# Minibinder design against an HTH marR-type domain-containing protein

Target sequence, possibly a single domain: MRFFRPHLAEHGLTEQQWRVIRLLHQHGELESGQLAPLACILPPSLCGVLARLEEAGLVCRRRDARDQRRSLVSLAAAGLACFESMRGQMEENYRLLEQRLGEDKVVLLHTLLHELKGLRP

Starting binder: SLIQEIMNETLTLKGMSAMEAMDSMMILQEIVNDPEWGFTKKQRKALQKEINDFIIVHNRYIDGDENVSEKDVVDQFKKSLLKFLRKLAAIN

Here is the predicted structure of the unmutated complex.
């Protein structure tokens, strides 16, 4: 967290914008109705977040030809480059933290939550 | 059980940042959104409420609300996570 917040400012990104970029990298193209909940962005805020990302050239938006009410969002080339730059910085920060926090309860909790996600009744 | 293990770890959790709390909550959101879990509409709404209660507090924090500290965000995360897990466990 503390190491990561300065990197967001250096790239001119808010935390919400970063969550969108990360999800689009992970999932590929997504409908905006799916993107908002996955990114934990309340619906009134999504349009503004996407507009700013599109203005910055980081995402692309298109309308589904068969359903004009569906807005599809994908990562632009500049958005991918932004993600790769940020990921490199994140990996270095995590390596430093893991060296000091091998017994870290936060890492354990995060691991257990990923295990819960993988359990499907 | 895994749910009980997560609850126990949540109760003794220390040193979490607001961003780590949000990252953890995004994992819960993926559970809610996954059709393979087979939640009814009512169950999905109930689980989503716990995530939304956290999102509201986190948004106040990142927006600079001086009445919301990082500790407040983490406290809300723990509360929301425990309620989510109890509801998930009750779905048999």

All structures and binding changes described here were computed, not measured experimentally.

## Variant 1

Mutating the binder's glutamate 9 to tyrosine, leucine 13 to phenylalanine and aspartate 23 to serine was predicted to weaken binding relative to the starting design, which remained the reference. Salt bridges from positions 9 and 23 to target Lys105 and Arg22 became hydrogen bonds, probably a poorer match for those positive charges. Phe13 kept leucine's contacts.

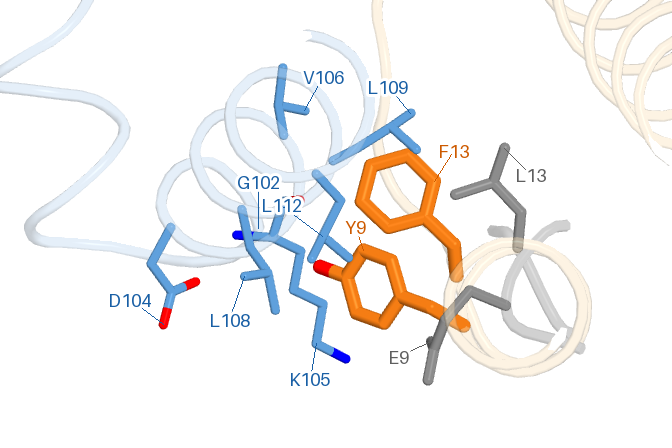
Glutamate 9 to tyrosine and leucine 13 to phenylalanine near target Lys105, Val106 and Leu108, with old side chains gray, new ones orange and target residues blue. Here and below, any dashes link polar atoms that lie close in one sampled model; the text follows the consensus of the predictions, so the two can differ.

## Variant 2

Predicted affinity fell with isoleucine 27 to threonine, aspartate 34 to serine and isoleucine 56 to threonine. The smaller Thr27 in helix 2 no longer reached target His110 and His114, and Ser34 gave up a salt bridge to target Arg120. Either loss could have contributed.

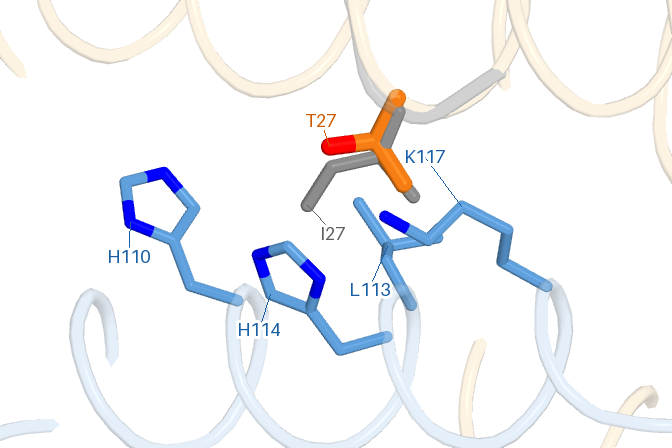
Isoleucine 27 to threonine beside target His110, Leu113, His114 and Lys117.

## Variant 3

The calculation disfavored asparagine 33 to aspartate with tryptophan 37 to phenylalanine. Asp33 only grazed target Leu38. The smaller loop ring at 37 met target Lys117 but lost Leu116 and Pro121, suggesting that tryptophan covered this patch better.

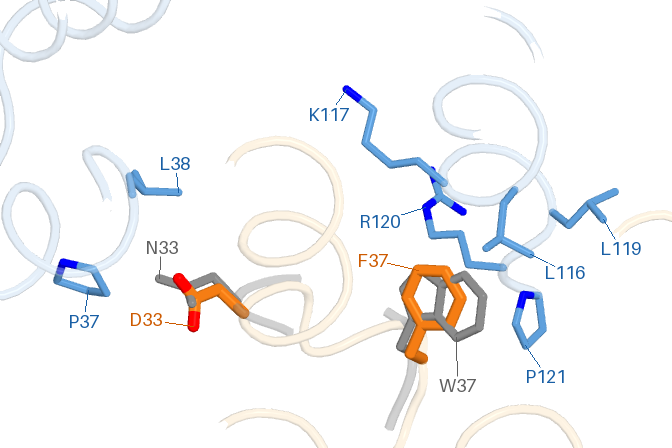
Asparagine 33 to aspartate and tryptophan 37 to phenylalanine near target Leu38, Leu116, Arg120 and Pro121.

## Variant 4

Isoleucine 6 to glutamate, methionine 16 to histidine and methionine 25 to alanine greatly weakened predicted binding. No reliable complex emerged, so the cause was uncertain. Ile6 had rested against target Leu112, Leu113 and Leu116, an unpromising place for a charge, and Met16 against Val106.

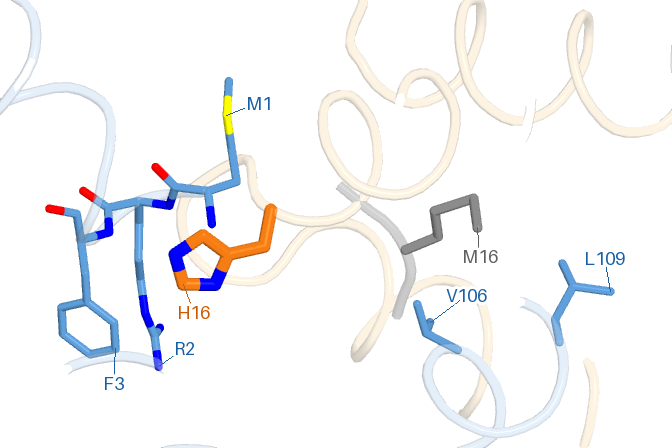
Methionine 16 to histidine, overlaid on the earlier pose, near target Phe3, Val106 and Leu109.

## Variant 5

Glutamate 5 to arginine, serine 17 to leucine and serine 24 to arginine were predicted to strengthen binding, making this the reference. Both serines had scarcely engaged the target. Leu17 now met target Leu97, while Arg24 lay along His110 and Leu113 and hydrogen-bonded to the Val106 backbone. Arg5 still touched target Leu112. Longer reach at 17 and 24 plausibly helped, though neither was isolated.

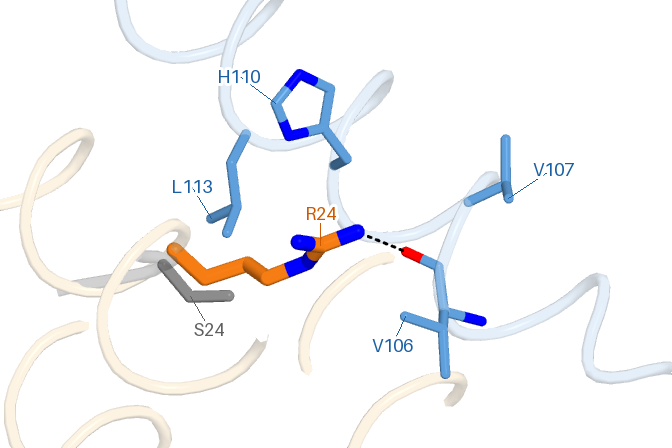
Serine 24 to arginine beside target Val106, His110 and Leu113.

## Variant 6

Predicted affinity was much lower with methionine 16 to alanine and isoleucine 55 to methionine. The binder could not be placed confidently. Both mutations altered nonpolar contacts: Met16 with target Val106, and Ile55, in helix 3, with Cys40 and Leu42.

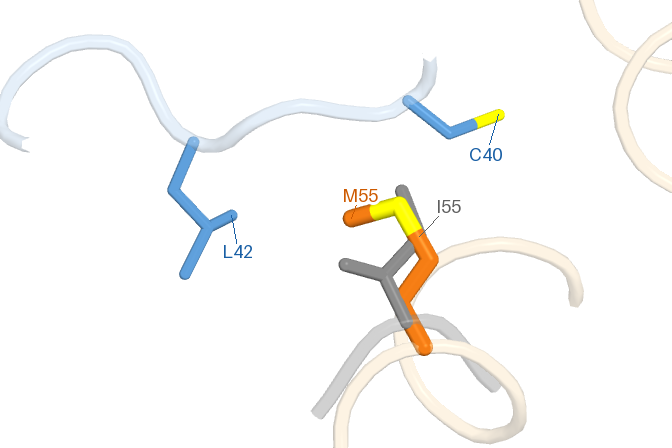
Isoleucine 55 to methionine near target Cys40 and Leu42.

## Variant 7

Threonine 12 to asparagine, arginine 24 to glutamate and isoleucine 56 to glutamine were disfavored by the calculation. Glu24 hydrogen-bonded to target His110 but lost Val106, whose backbone carbonyl needs a donor that glutamate lacks. Asn12 also lost threonine's hydrogen bond to target Lys105.

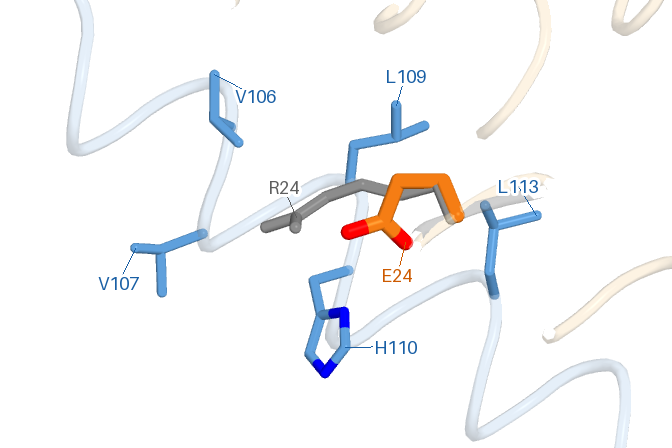
Arginine 24 to glutamate beside target Val106, His110 and Leu113.

## Variant 8

With leucine 17 to aspartate and isoleucine 62 to valine, predicted binding was far weaker. The modelled arrangement was unreliable, but a carboxylate probably suited target Leu97 poorly. The shortened position 62 had previously touched target Glu15.

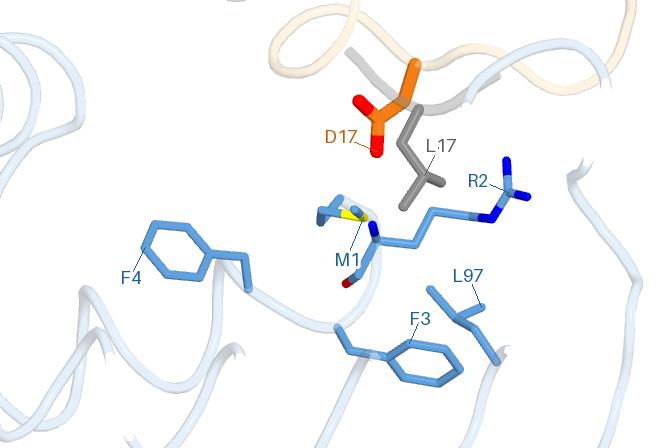
Leucine 17 to aspartate near target Phe3, Phe4 and Leu97.

## Variant 9

Glutamate 20 to aspartate, aspartate 34 to threonine and asparagine 52 to aspartate sharply lowered predicted affinity. Asp20 gained a hydrogen bond to target Tyr94 while binder Asp23 lost its own, and Thr34 forfeited the salt bridge to target Arg120. These changes did not clearly explain so large a drop.

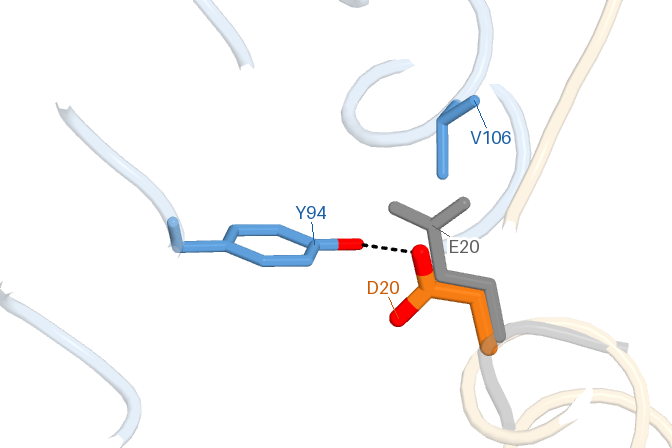
Glutamate 20 to aspartate beside target Tyr94 and Val106.

## Variant 10

The calculation favored asparagine 33 to methionine with asparagine 59 to aspartate, and this variant became the reference. Met33, late in helix 2, added target Gln34 to its contacts with Pro37 and Leu38, a largely nonpolar patch that probably suited it. Asp59 stayed peripheral. Elsewhere, the binder's Gly15 backbone hydrogen-bonded to target Arg100, and Leu17 reached target Phe3.

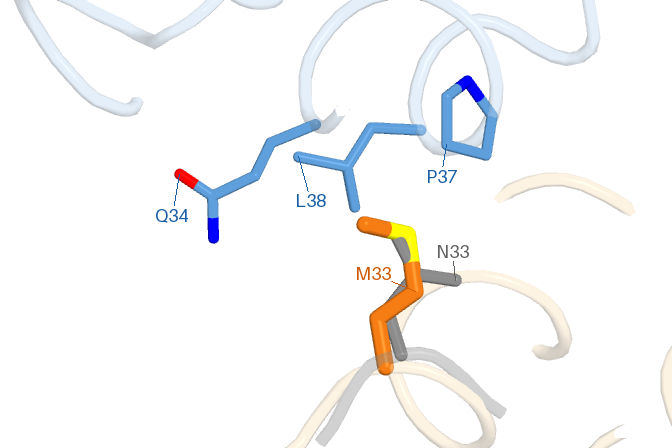
Asparagine 33 to methionine beside target Gln34, Pro37 and Leu38.

## Variant 11

Leucine 17 to phenylalanine and methionine 22 to arginine were predicted to weaken binding greatly. Arg22 formed a salt bridge with target Glu15, but lost Cys40 and approached the target's Arg19 and Arg22, probably causing repulsion. Phe17 traded target Phe3 and Arg100 for Leu101.

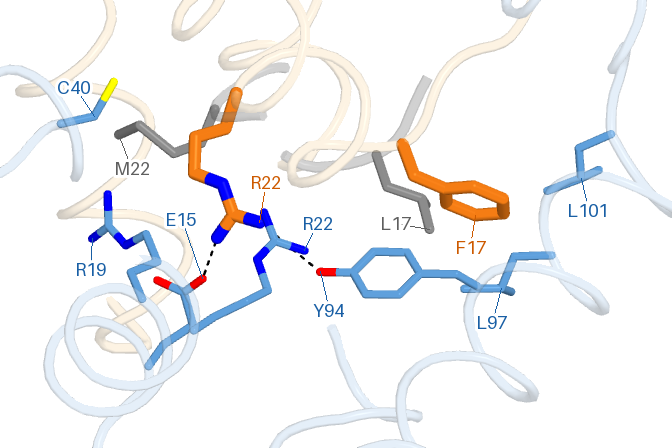
Leucine 17 to phenylalanine and methionine 22 to arginine near target Glu15, Arg19, Arg22 and Leu97.

## Variant 12

Predicted binding was weaker with leucine 13 to tyrosine, leucine 17 to tryptophan and methionine 19 to tyrosine. Tyr13 lost target Lys105 and Val106, Trp17 exchanged Arg100 for Leu101, and Tyr19 exchanged Glu15 for Tyr94. Binder Glu9 also lost its salt bridge, suggesting that the bulky rings disturbed the surrounding fit.

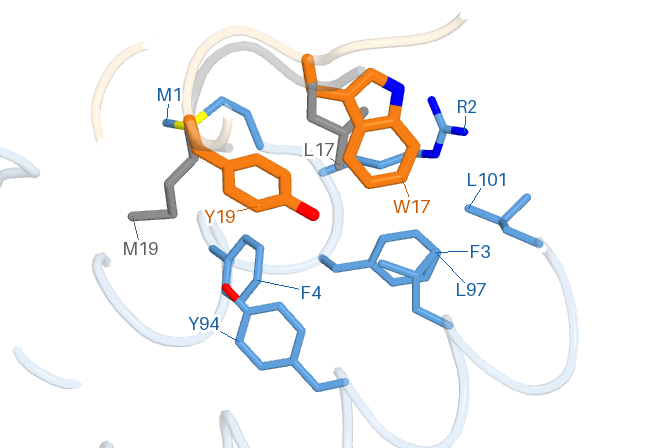
Leucine 17 to tryptophan and methionine 19 to tyrosine near target Phe3, Phe4, Tyr94 and Leu97.

## Variant 13

Glutamate 20 to phenylalanine, tryptophan 37 to aspartate and isoleucine 51 to leucine were strongly disfavored by the calculation. Phe20 found nonpolar partners but lost the salt bridge that the reference's Glu20 made with target Arg100. Asp37 lacked tryptophan's broad contact surface. The binder moved, pulling its Leu2 off target Leu112, Glu115 and Leu116.

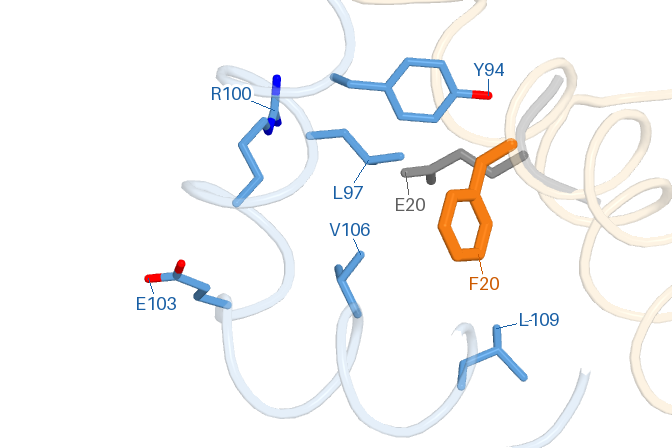
Glutamate 20 to phenylalanine near target Leu97, Arg100, Val106 and Leu109.

## Variant 14

Predicted affinity was lower for glycine 15 to leucine, methionine 33 to glutamate and glutamate 70 to leucine. Position 15 lost its backbone hydrogen bond to target Arg100, perhaps because the loop needed glycine's flexibility. Glu33 lost target Gln34, and Leu70 gave up a salt bridge to target Arg2.

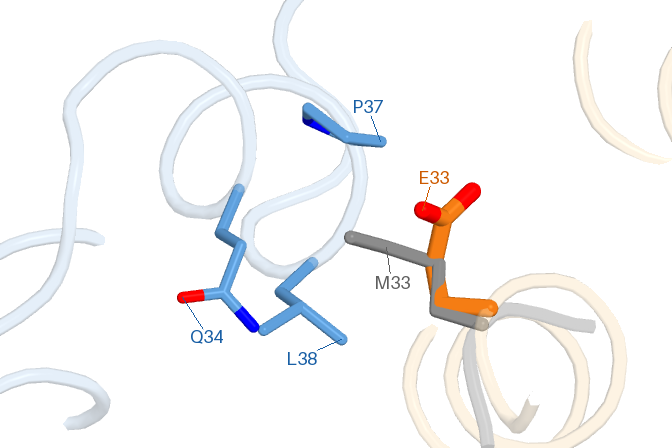
Methionine 33 to glutamate beside target Gln34, Pro37 and Leu38.

## Variant 15

Aspartate 23 to alanine, asparagine 52 to glutamine and isoleucine 62 to leucine weakened predicted binding. Alanine could keep neither the salt bridge to target Arg22 nor the hydrogen bond to Tyr94. Closer contact between Leu62 and target Glu15 apparently did not compensate.

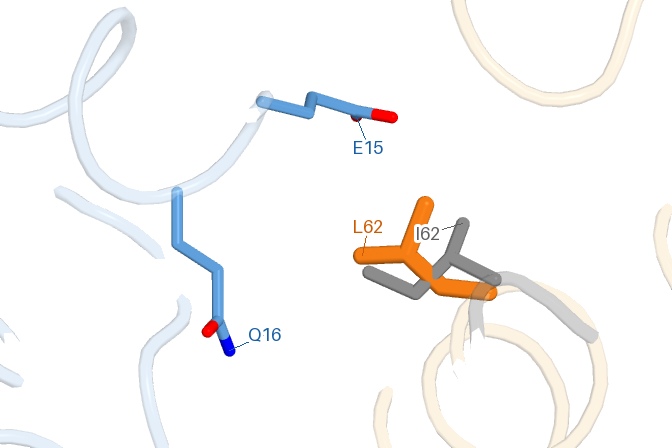
Isoleucine 62 to leucine beside target Glu15 and Gln16.

## Variant 16

The calculation strongly disfavored arginine 5 to tryptophan, methionine 33 to phenylalanine and glutamate 70 to tryptophan. Neither tryptophan held a contact, forfeiting target Leu112 and the Arg2 salt bridge, while Phe33 missed target Gln34. The binder repositioned, and its Leu2 left the target's Leu112 and Leu116.

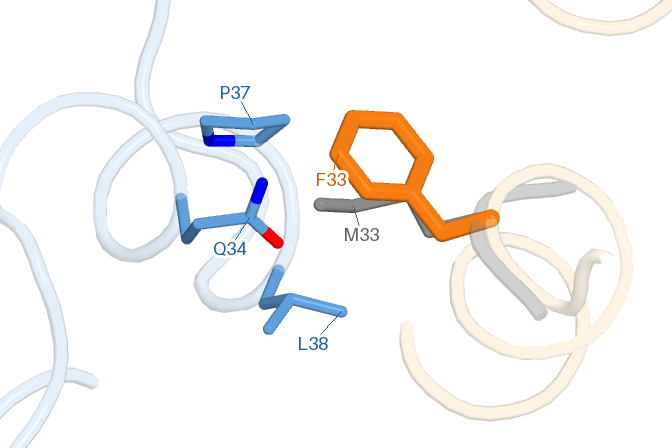
Methionine 33 to phenylalanine beside target Gln34, Pro37 and Leu38.

## Variant 17

Isoleucine 6 to methionine with phenylalanine 77 to valine lowered predicted affinity. Met6 kept the same target leucines, whereas the shorter Val77, in helix 4, no longer reached target Leu109. That gap was a plausible cause, although contacts from binder residues 13, 15 and 17 also slipped.

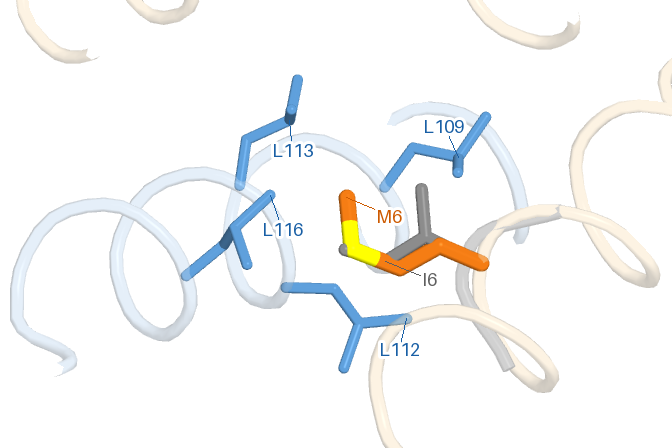
Isoleucine 6 to methionine beside target Leu112, Leu113 and Leu116.

## Variant 18

Predicted binding was much weaker with glutamate 20 to lysine and leucine 85 to lysine. Reversing the charge at 20 removed the salt bridge to target Arg100. Lys85 paired with target Glu115, but the binder settled differently, again dislodging its Leu2.

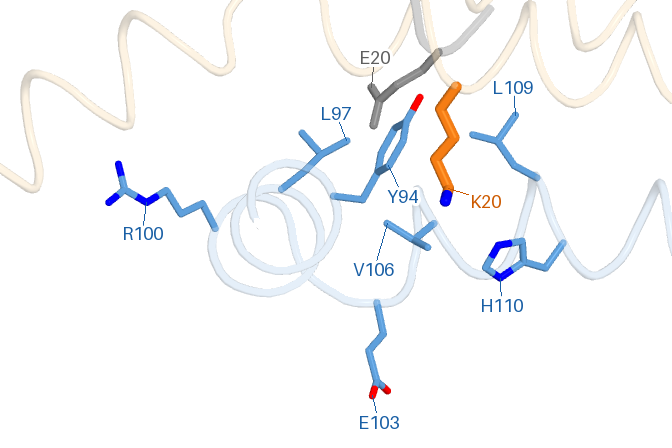
Glutamate 20 to lysine near target Tyr94, Arg100, Glu103 and His110.

## Variant 19

Glutamate 20 to tryptophan and leucine 81 to arginine were predicted to weaken binding substantially. Trp20 met target Leu97 and Leu109 at the expense of the Arg100 salt bridge, while charged Arg81 only brushed Leu109, which leucine had covered. Binder Leu2 again lost its contacts as the complex rearranged.

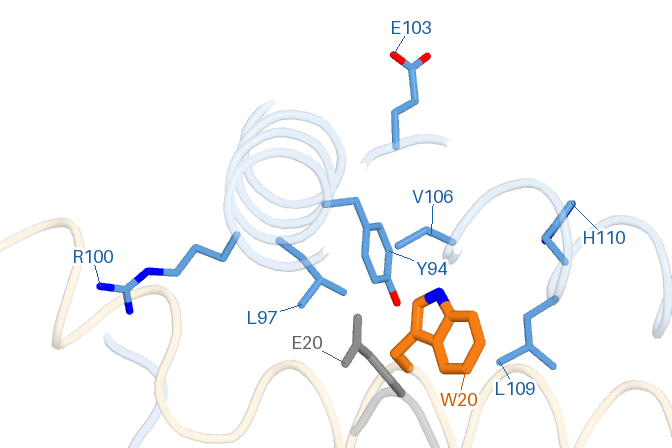
Glutamate 20 to tryptophan near target Leu97, Arg100 and Leu109.

## What the predictions favored

Variant 10 was the best design, with a confidently modelled interface and far stronger predicted binding than the start. It carried Arg5, Leu17, Arg24, Met33 and Asp59.

Final sequence: SLIQRIMNETLTLKGMLAMEAMDRMMILQEIVMDPEWGFTKKQRKALQKEINDFIIVHDRYIDGDENVSEKDVVDQFKKSLLKFLRKLAAIN

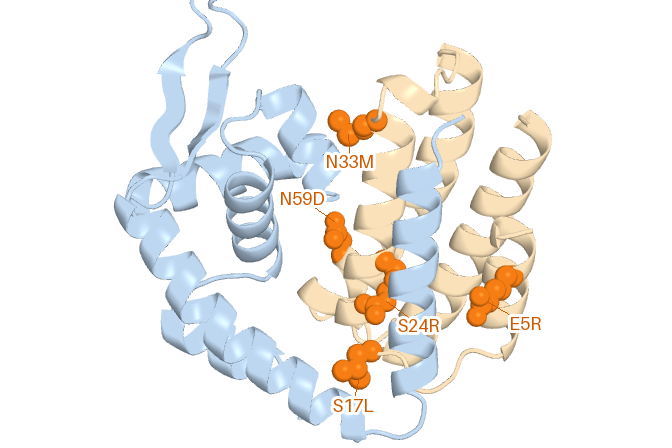
The final complex, with the target pale blue, the binder pale orange and side chains differing from the start as orange spheres.

Because mutations always came in groups, individual preferences remained inferences. The predictions favored nonpolar cover for the target's Leu109, Leu112, Leu113 and Leu116, supplied by binder Leu2, Ile6, Leu13, Ile27, Trp37, Phe77 and Leu81. Binder Met22, Met26 and Ile55 surrounded target Cys40, and Met16 met Val106. Medium-sized, nonaromatic hydrophobes fared best at 17 and 33, as did a long hydrogen-bond donor at 24.

Around these patches, the calculation favored binder acids facing the target's positive charges: Glu9 with Lys105, Glu20 with Arg100, Asp23 with Arg22, Asp34 with Arg120 and Glu70 with Arg2. Every variant that replaced Glu20 had much lower predicted affinity, even with aspartate, so length may have mattered alongside charge.

The predictions argued against removing those acids, shrinking the nonpolar anchors or giving them a charge, crowding positions 13 to 20 with aromatic rings, and placing a positive charge at binder position 22, beside the target's arginines.